At the heart of the binding site on this bacterial glycerophosphodiester phosphodiesterase lay a leucine, a hydrophobic foothold on a helical surface rich in charged side chains. The structures were modelled, and changes in binding were judged by computation rather than at the bench.

Target sequence: MEHEGNNQGKIVIVFGHQGAPGYAPENTLLSFEEGVRRGADWLELDVHRVAGELLVIHDYRLDRTTNGKGIIYHQPPDLIRSLDAGRGEKIPFLYEVFDLVNRRAGLNIELKSSGTAEPVMKLIDKYIQNQKWTLSQFRISSFNHPELKKIREMNSDIKIGILMYGIPLDLDQIIHILKPDSIHIGIEFINREIVELIHSKNLKVFVYTVNHPEDVKWMLDLQVDGVFTDYPDRVKQVMGKQ

Starting 73-residue minibinder: MRYYDLDYIAPNIKSPYIARVYLRAYKEFLKKSDDPEERKKIKKYLRELKKRARRVARRSGEPDIEDFFRELR

Folding the sequences together gives this model.
């Protein structure tokens, strides 16, 4: 980093949103491998609890991303695992993502359904103890703030990211309860005032979903701390041109 | 990071499903590589990954791994 002024070498943490959906079907093992290959620092994924299993998929329905139909909670896991999630990929079990990634990137695990907190933490603890993962390689995020509270009750040190669409009036109370590492905000709501507010709370701000190179440059100018992207290599490339 | 040493990834190839993902990824590395020494290393890794995939497929009762190798072409 050269000494020329305040803006030289701006960088952000790169989260591969659902892996790298620009290159492979979202939330699949292939997408996560693409995310690693393309330089993501973290991989973001979505998890639901279905009949005691942790499945990696965004929607509560099968229809959009698979050749199946219907609400996932009403399907046996064997049926869900028989489906094509794109290019012959299966809907992964969460532990398969841990195994595939093999500590090559951090994992941001978004809790999409109630009852996910405990089994997710148990799996993380197992992999820390038995597979050389470290706690610092994990982040838990959710729009379901009560589920995040369960995570914080189980572990005082794990990184928590609070997902929200806009800044609630009671932000300080939420921060006090959850003790997060970061706030995750949609690109359509982010601005300099919000970045400054979050930073004044000694928190990181991460923005989703940032795909266009012009939007990457915009996030750098706003001094956000990280971005969720479908194209991790594109973000790295824009940062390299600074 | 573009690809990893085989010794690093091999211990986590616990199912033919994971093996197939690595094989697809390393085939793409090979297609995009211009460097003869890198290409040689990737080809060696693909051979070893295929051997591992066969072993894992046998253990799991997945007999059609050879169909996947044809699709990979």
């Amino acid at each position: 980093m050269e000494h020329e002024g305040n803006n030289q070498g701006k960088i952000v943490i790169v989260f591969g949103h659902q892996g790298a959906p620009g290159y492979a079907p979202e939330n699949t093992l292939l997408s996560f491998e693409e995310g690693v290959r393309r330089g993501a620092d973290w991989l973001e994924l979505d998890v639901h609890r279905v009949a005691g299993e942790l499945l990696v998929i965004h929607d509560y329905r099968l229809d959009r991303t698979t050749n199946g139909k219907g609400i996932i909670y009403h399907q046996p896991p064997d049926l869900i695992r028989s489906l094509d999630a794109g290019r012959g990929e299966k809907i992964p079990f969460l532990y398969e993502v841990f195994d595939l990634v093999n500590r090559r990137a951090g994992l941001n695990i978004e809790l999409k359904s109630s009852g996910t907190a405990e089994p997710v933490m148990k799996l993380i603890d197992k992999y820390i103890q038995n597979q050389k993962w470290t706690l610092s390689q994990f982040r838990i995020s959710s729009f379901n703030h009560p589920e995040l509270k369960k995570i914080r009750e189980m572990n005082s040190d794990i990184k928590i990211g609070i997902l929200m669409y806009g800044i609630p009036l009671d932000l300080d109370q939420i921060i006090h309860i959850l003790k997060p590492d970061s706030i995750h905000i949609g690109i359509e709501f982010i601005n300099r005032e919000i970045v400054e507010l979050i930073h004044s709370k000694n928190l990181k701000v991460f923005v989703y979903t940032v795909n266009h190179p012009e939007d990457v440059k915009w996030m750098l100018d706003l001094q956000v701390d990280g971005v969720f992207t479908d194209y991790p290599d594109r973000v790295k490339q824009v940062m390299g041109k600074q | 990071m573009r690809y990893y040493d085989l010794d690093y990834i091999a211990p986590n190839i616990k199912s033919p499903y994971i093996a197939r993902v690595y094989l697809r990824a390393y085939k793409e590395f090979l297609k995009k590589s211009d460097d003869p020494e890198e290409r040689k290393k990737i080809k060696k890794y693909l051979r070893e990954l295929k051997k591992r995939a066969r072993r894992v497929a046998r253990r799991s009762g997945e007999p059609d791994i050879e169909d996947f190798f044809r699709e990979l072409r």

That leucine, target L100, met I18, V21 and Y22 of the binder's second helix, and V21 also reached target L29, L30 and E33. Around this patch, binder K14 and R24 formed salt bridges with target D99 and E89. Each variant was built on the working design, the best so far, and compared with it.

## Aspartate at position 17

The first swap was Y to D at position 17, in the second helix, where the tyrosine lay against target K90. The variant was a poorer predicted binder and could not be placed reliably on the target. Although aspartate complements lysine in charge, it probably could not replace a broad ring resting along the lysine's hydrocarbon stem.

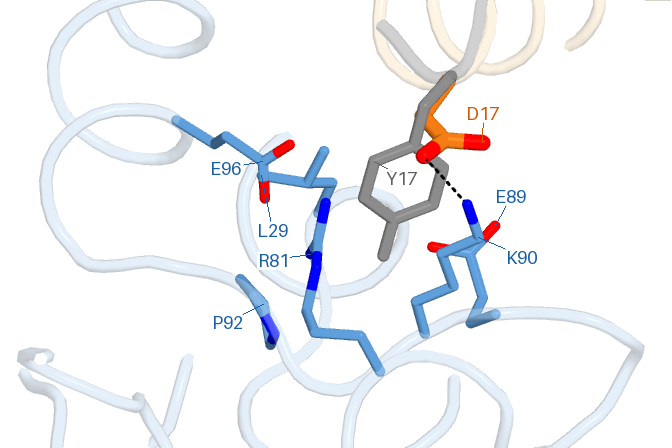
Y to D at position 17 near target E89 and K90, with the old side chain gray, the new one orange and target residues blue. In every panel, a dashed line is a polar contact in that particular model; only those that persist from model to model count as bonds in the text.

## Arginine at position 12

N to R at position 12 replaced a first-helix asparagine that touched target D99 and N102 and hydrogen-bonded to the latter. A poorer predicted binder resulted, with an uncertain binding mode. Arginine may have been too long for a spot suited to a compact amide.

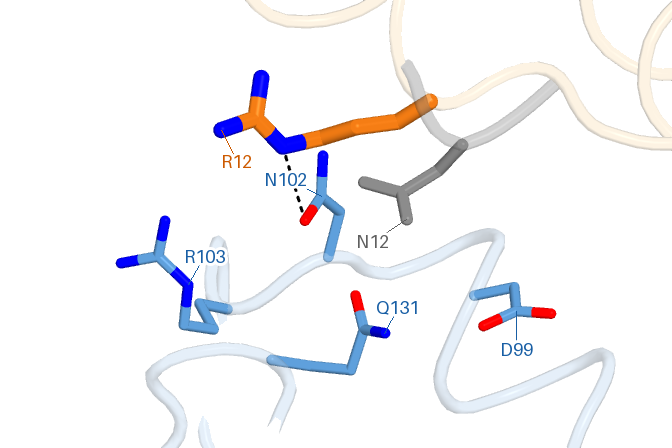
N to R at position 12, beside target D99 and N102.

## Asparagine at position 24

Binder R24, in the second helix, rested on target L30, hydrogen-bonded to the R87 backbone and paired with E89. With R to N at position 24, the design became a far poorer predicted binder. No dependable complex emerged, perhaps because asparagine offered neither the reach nor the charge for those contacts.

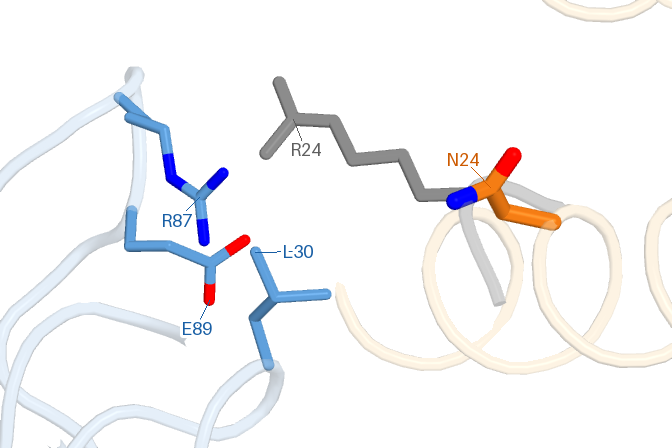
R to N at position 24, with target L30, R87 and E89.

## Glutamine at position 24

R to Q at position 24 replaced the same arginine, which spanned target L30, R87 and E89. This variant was a comparable predicted binder and was not adopted. Glutamine still leaned on L30 but lost both polar links, while binder V21 lost touch with target E33. The salt bridge thus seemed dispensable, and glutamine's extra carbon relative to asparagine may have preserved enough packing.

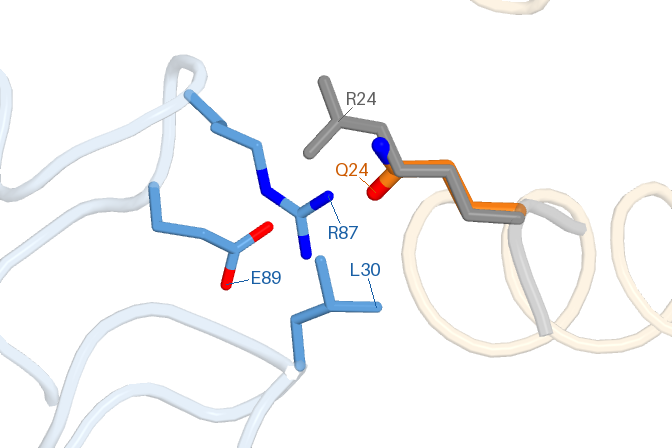
R to Q at position 24, with target L30, R87 and E89.

## Positions 17 and 22

Y to L at position 17 was combined with Y to D at position 22. The first tyrosine covered target K90; the second lay on E33 and L100 and hydrogen-bonded to the L100 backbone. Together the swaps gave a much poorer predicted binder, with no trustworthy placement. Losing two rings and bringing an acid near E33 were plausible causes, but their shares could not be separated.

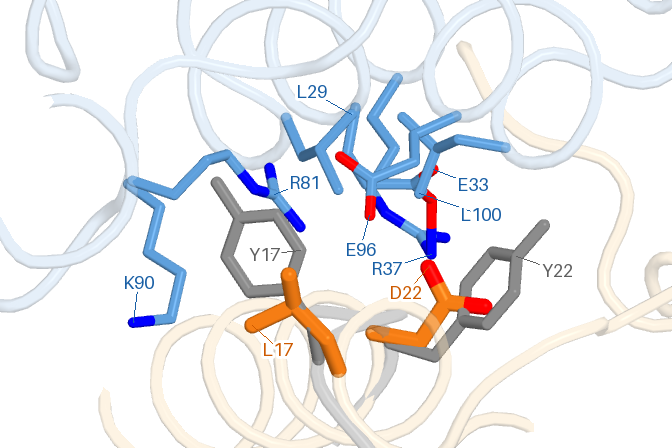
Y to L at position 17 and Y to D at position 22, with target E33, K90 and L100.

## Glutamate at position 17

Y to E at position 17 put a longer acid in place of the ring on target K90. It was a poorer predicted binder, and its position on the target was unresolved. As with aspartate, opposite charge apparently did not compensate for the lost aromatic surface.

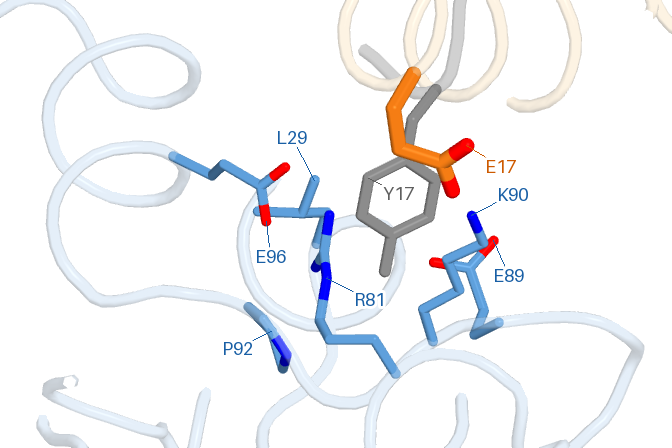
Y to E at position 17, near target E89 and K90.

## Glutamine at position 1

At the binder's N-terminus, M to Q at position 1 replaced a methionine that only grazed target R37 and R38. The variant was a better predicted binder and became the working design. Glutamine held no persistent contact, but binder Y3 now rested on R37, suggesting an indirect benefit through the arrangement of the terminal loop.

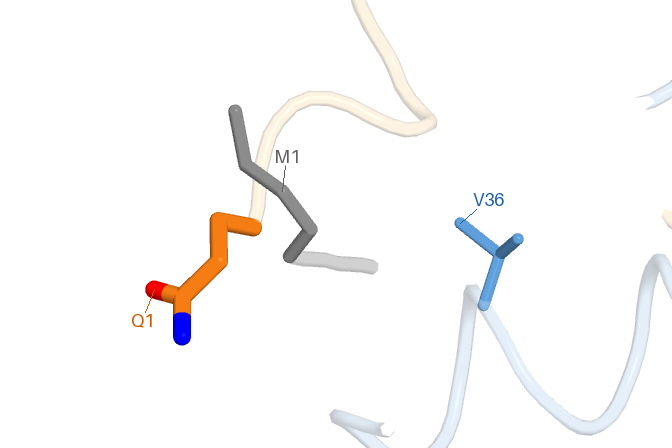
M to Q at position 1, with target V36.

## Positions 1 and 29

Q to R at position 1 accompanied F to L at position 29. The glutamine had no lasting partner, whereas the phenylalanine, in the second helix, lay against target R37. This pair made a poorer predicted binder. Leucine still touched R37 and the new arginine found no stable partner, so the contacts left the decline unexplained.

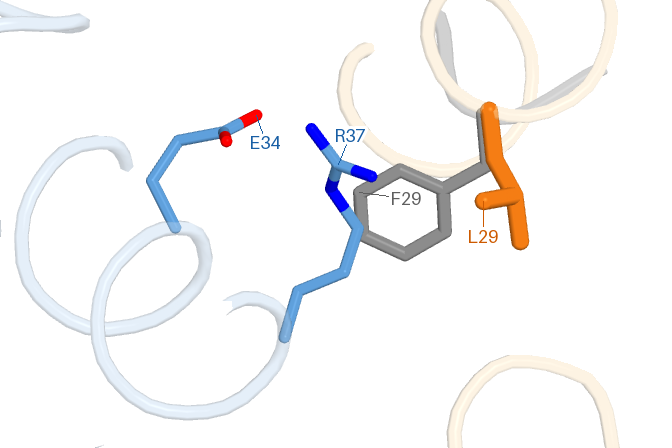
F to L at position 29, beside target E34 and R37.

## Asparagine at position 17

In the working design, binder Y17 touched target L29 and K90 and hydrogen-bonded to E89 and the K90 backbone. Y to N at position 17 produced a far poorer predicted binder that lacked a credible docking arrangement. Since a neutral amide also fell short, the earlier losses probably reflected the missing tyrosine more than the added charge.

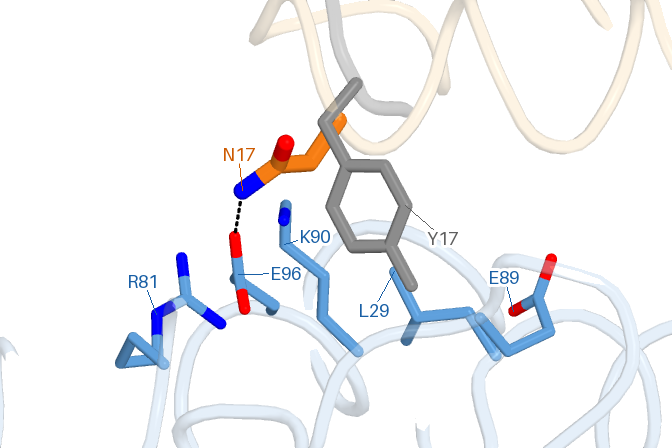
Y to N at position 17, with target L29, E89 and K90.

## Glutamate at position 29

F to E at position 29 exchanged the ring on target R37 for an acid. The variant was neither a better nor a poorer predicted binder, and the working design stood. Glutamate only brushed R37, but binder A25 now met that arginine and binder D64 formed a salt bridge with target K90, possibly offsetting the loss.

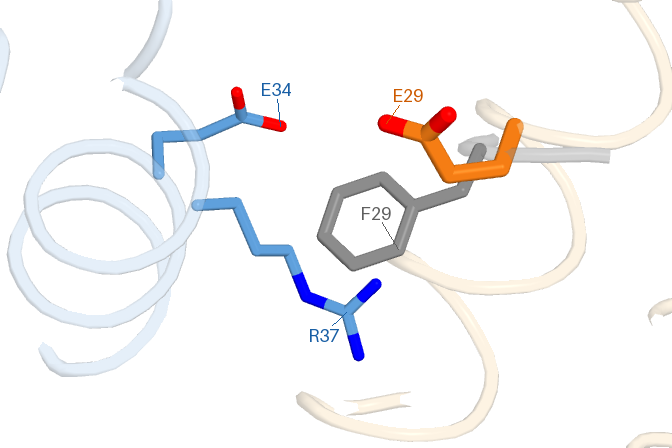
F to E at position 29, beside target E34 and R37.

## Positions 25 and 42

A to V at position 25 came with I to V at position 42. The alanine, in the second helix, touched target E33; the isoleucine, in the third, had no regular target contact. The result was a better predicted binder, and both swaps were carried forward.

The binder shifted, V25 settled against target R37, and V42 remained out of contact. Binder Y22 gained a hydrogen bond to target R104, while binder Y8 lost its backbone hydrogen bond to target N102. Binder F29 left R37, and binder K32 moved away from the like-charged target R38. Valine's extra bulk may have favored this seating, though neither swap was tested alone.

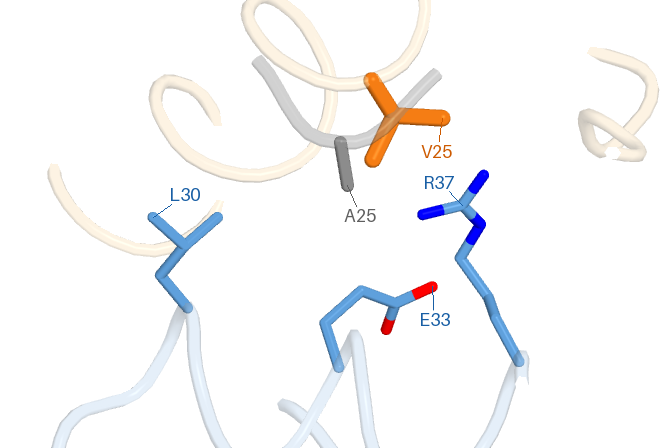
A to V at position 25, with target L30, E33 and R37.

## Positions 1 and 20

Q to D at position 1 was paired with R to K at position 20. The glutamine now lay on target R37, and the arginine, in the second helix, hydrogen-bonded to the backbone of target G88. An essentially equivalent predicted binder emerged and was set aside. Aspartate made no consistent contact and lysine scarcely reached G88, suggesting that neither original contact was critical.

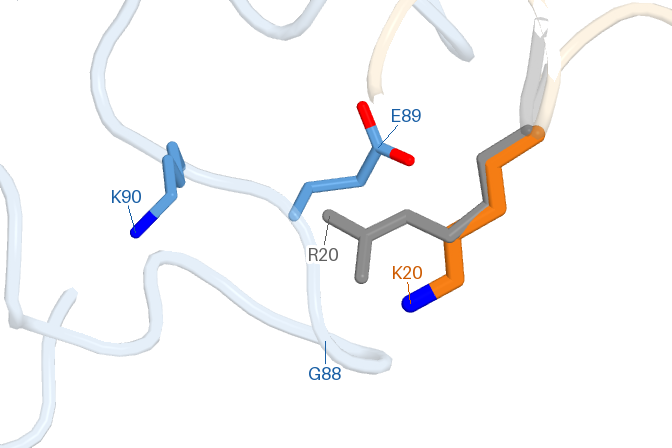
R to K at position 20, near target G88, E89 and K90.

## Positions 2 and 25

R to S at position 2 and V to A at position 25 altered two partners of target R37, held through a backbone hydrogen bond and through packing, respectively. The variant was a poorer predicted binder. Serine had no sustained contact, alanine only skimmed R37, and the bond between binder Y22 and target R104 disappeared. A looser hold on R37 was a likely cause, though it could not be assigned to either swap.

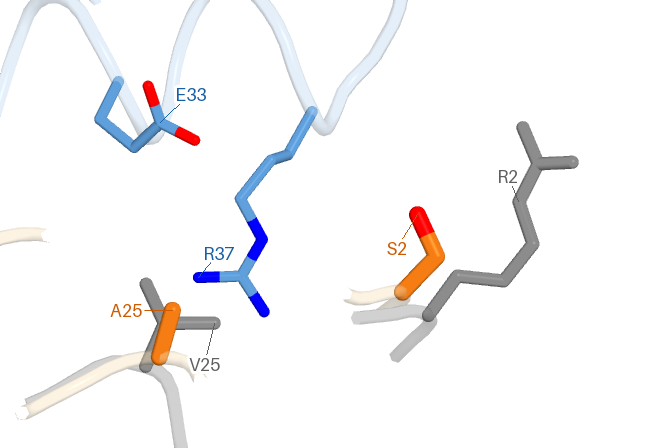
R to S at position 2 and V to A at position 25, with target E33 and R37.

## Phenylalanine at position 4

Y to F at position 4 removed the hydroxyl from a terminal-loop ring that by now only lightly touched target E33, V36, R37 and R104. This gave a better predicted binder, which became the working design. Phenylalanine nestled against V36 and R37, and binder N12 gained contact with target L100. The less polar ring probably sat more easily on the valine and the arginine's stem.

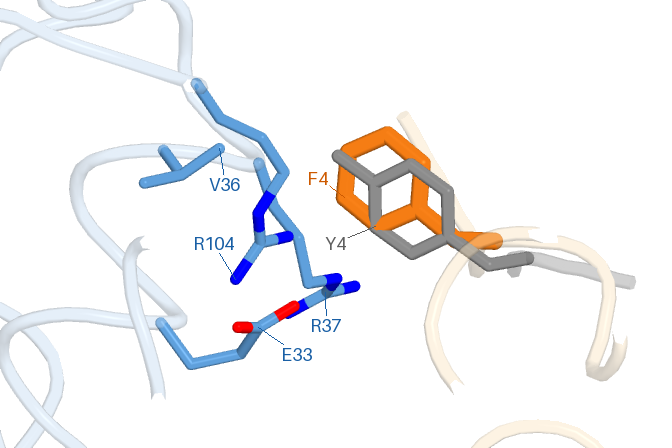
Y to F at position 4, with target E33, V36, R37 and R104.

## Positions 24 and 29

R to L at position 24 was joined by F to Y at position 29. The arginine bonded to target E89 and the R87 backbone, while the phenylalanine no longer engaged the target. The combination was a poorer predicted binder. Leucine hardly reached target L30, and Y29 stayed out of contact. Binder R20 took over both polar links, but binder R2 lost its bond to target R37, and F4 left V36 and R37. That distant loosening may have mattered more than the missing arginine, although neither swap was isolated.

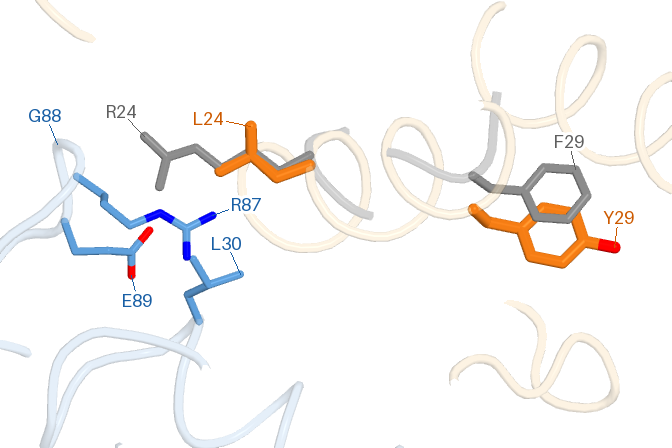
R to L at position 24 and F to Y at position 29, with target L30, R87 and E89.

## What the target wants from a binder

The best design combined M to Q at position 1, Y to F at position 4, A to V at position 25 and I to V at position 42. It was a far better predicted binder than the start, with a confidently modelled interface.

Final sequence: QRYFDLDYIAPNIKSPYIARVYLRVYKEFLKKSDDPEERKKVKKYLRELKKRARRVARRSGEPDIEDFFRELR

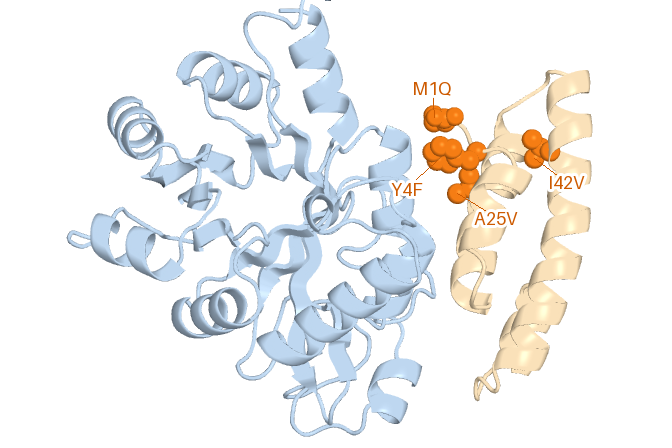
The whole final complex, with the target pale blue, the binder pale orange and side chains differing from the start shown as orange spheres.

The predictions favored a hydrophobic center, with binder I18 and V21 on target L100 and V21 extending to L29 and L30. Binder K14 supplied a positive charge opposite target D99, although none of these three positions was varied. Around them, the predictions favored tyrosine at position 17 against target K90 and asparagine at position 12 beside target N102. Binder Y22, changed only in a pair, bonded to target E33 and R104. Position 24 accepted a long polar side chain, arginine or glutamine.

At target R37, the preferred design combined backbone hydrogen bonds from binder Q1 and R2 with nonpolar packing from F4 and V25. The predictions argued against acids or asparagine at position 17, arginine at position 12, asparagine at position 24, and changes that loosened the binder's hold around target V36 and R37.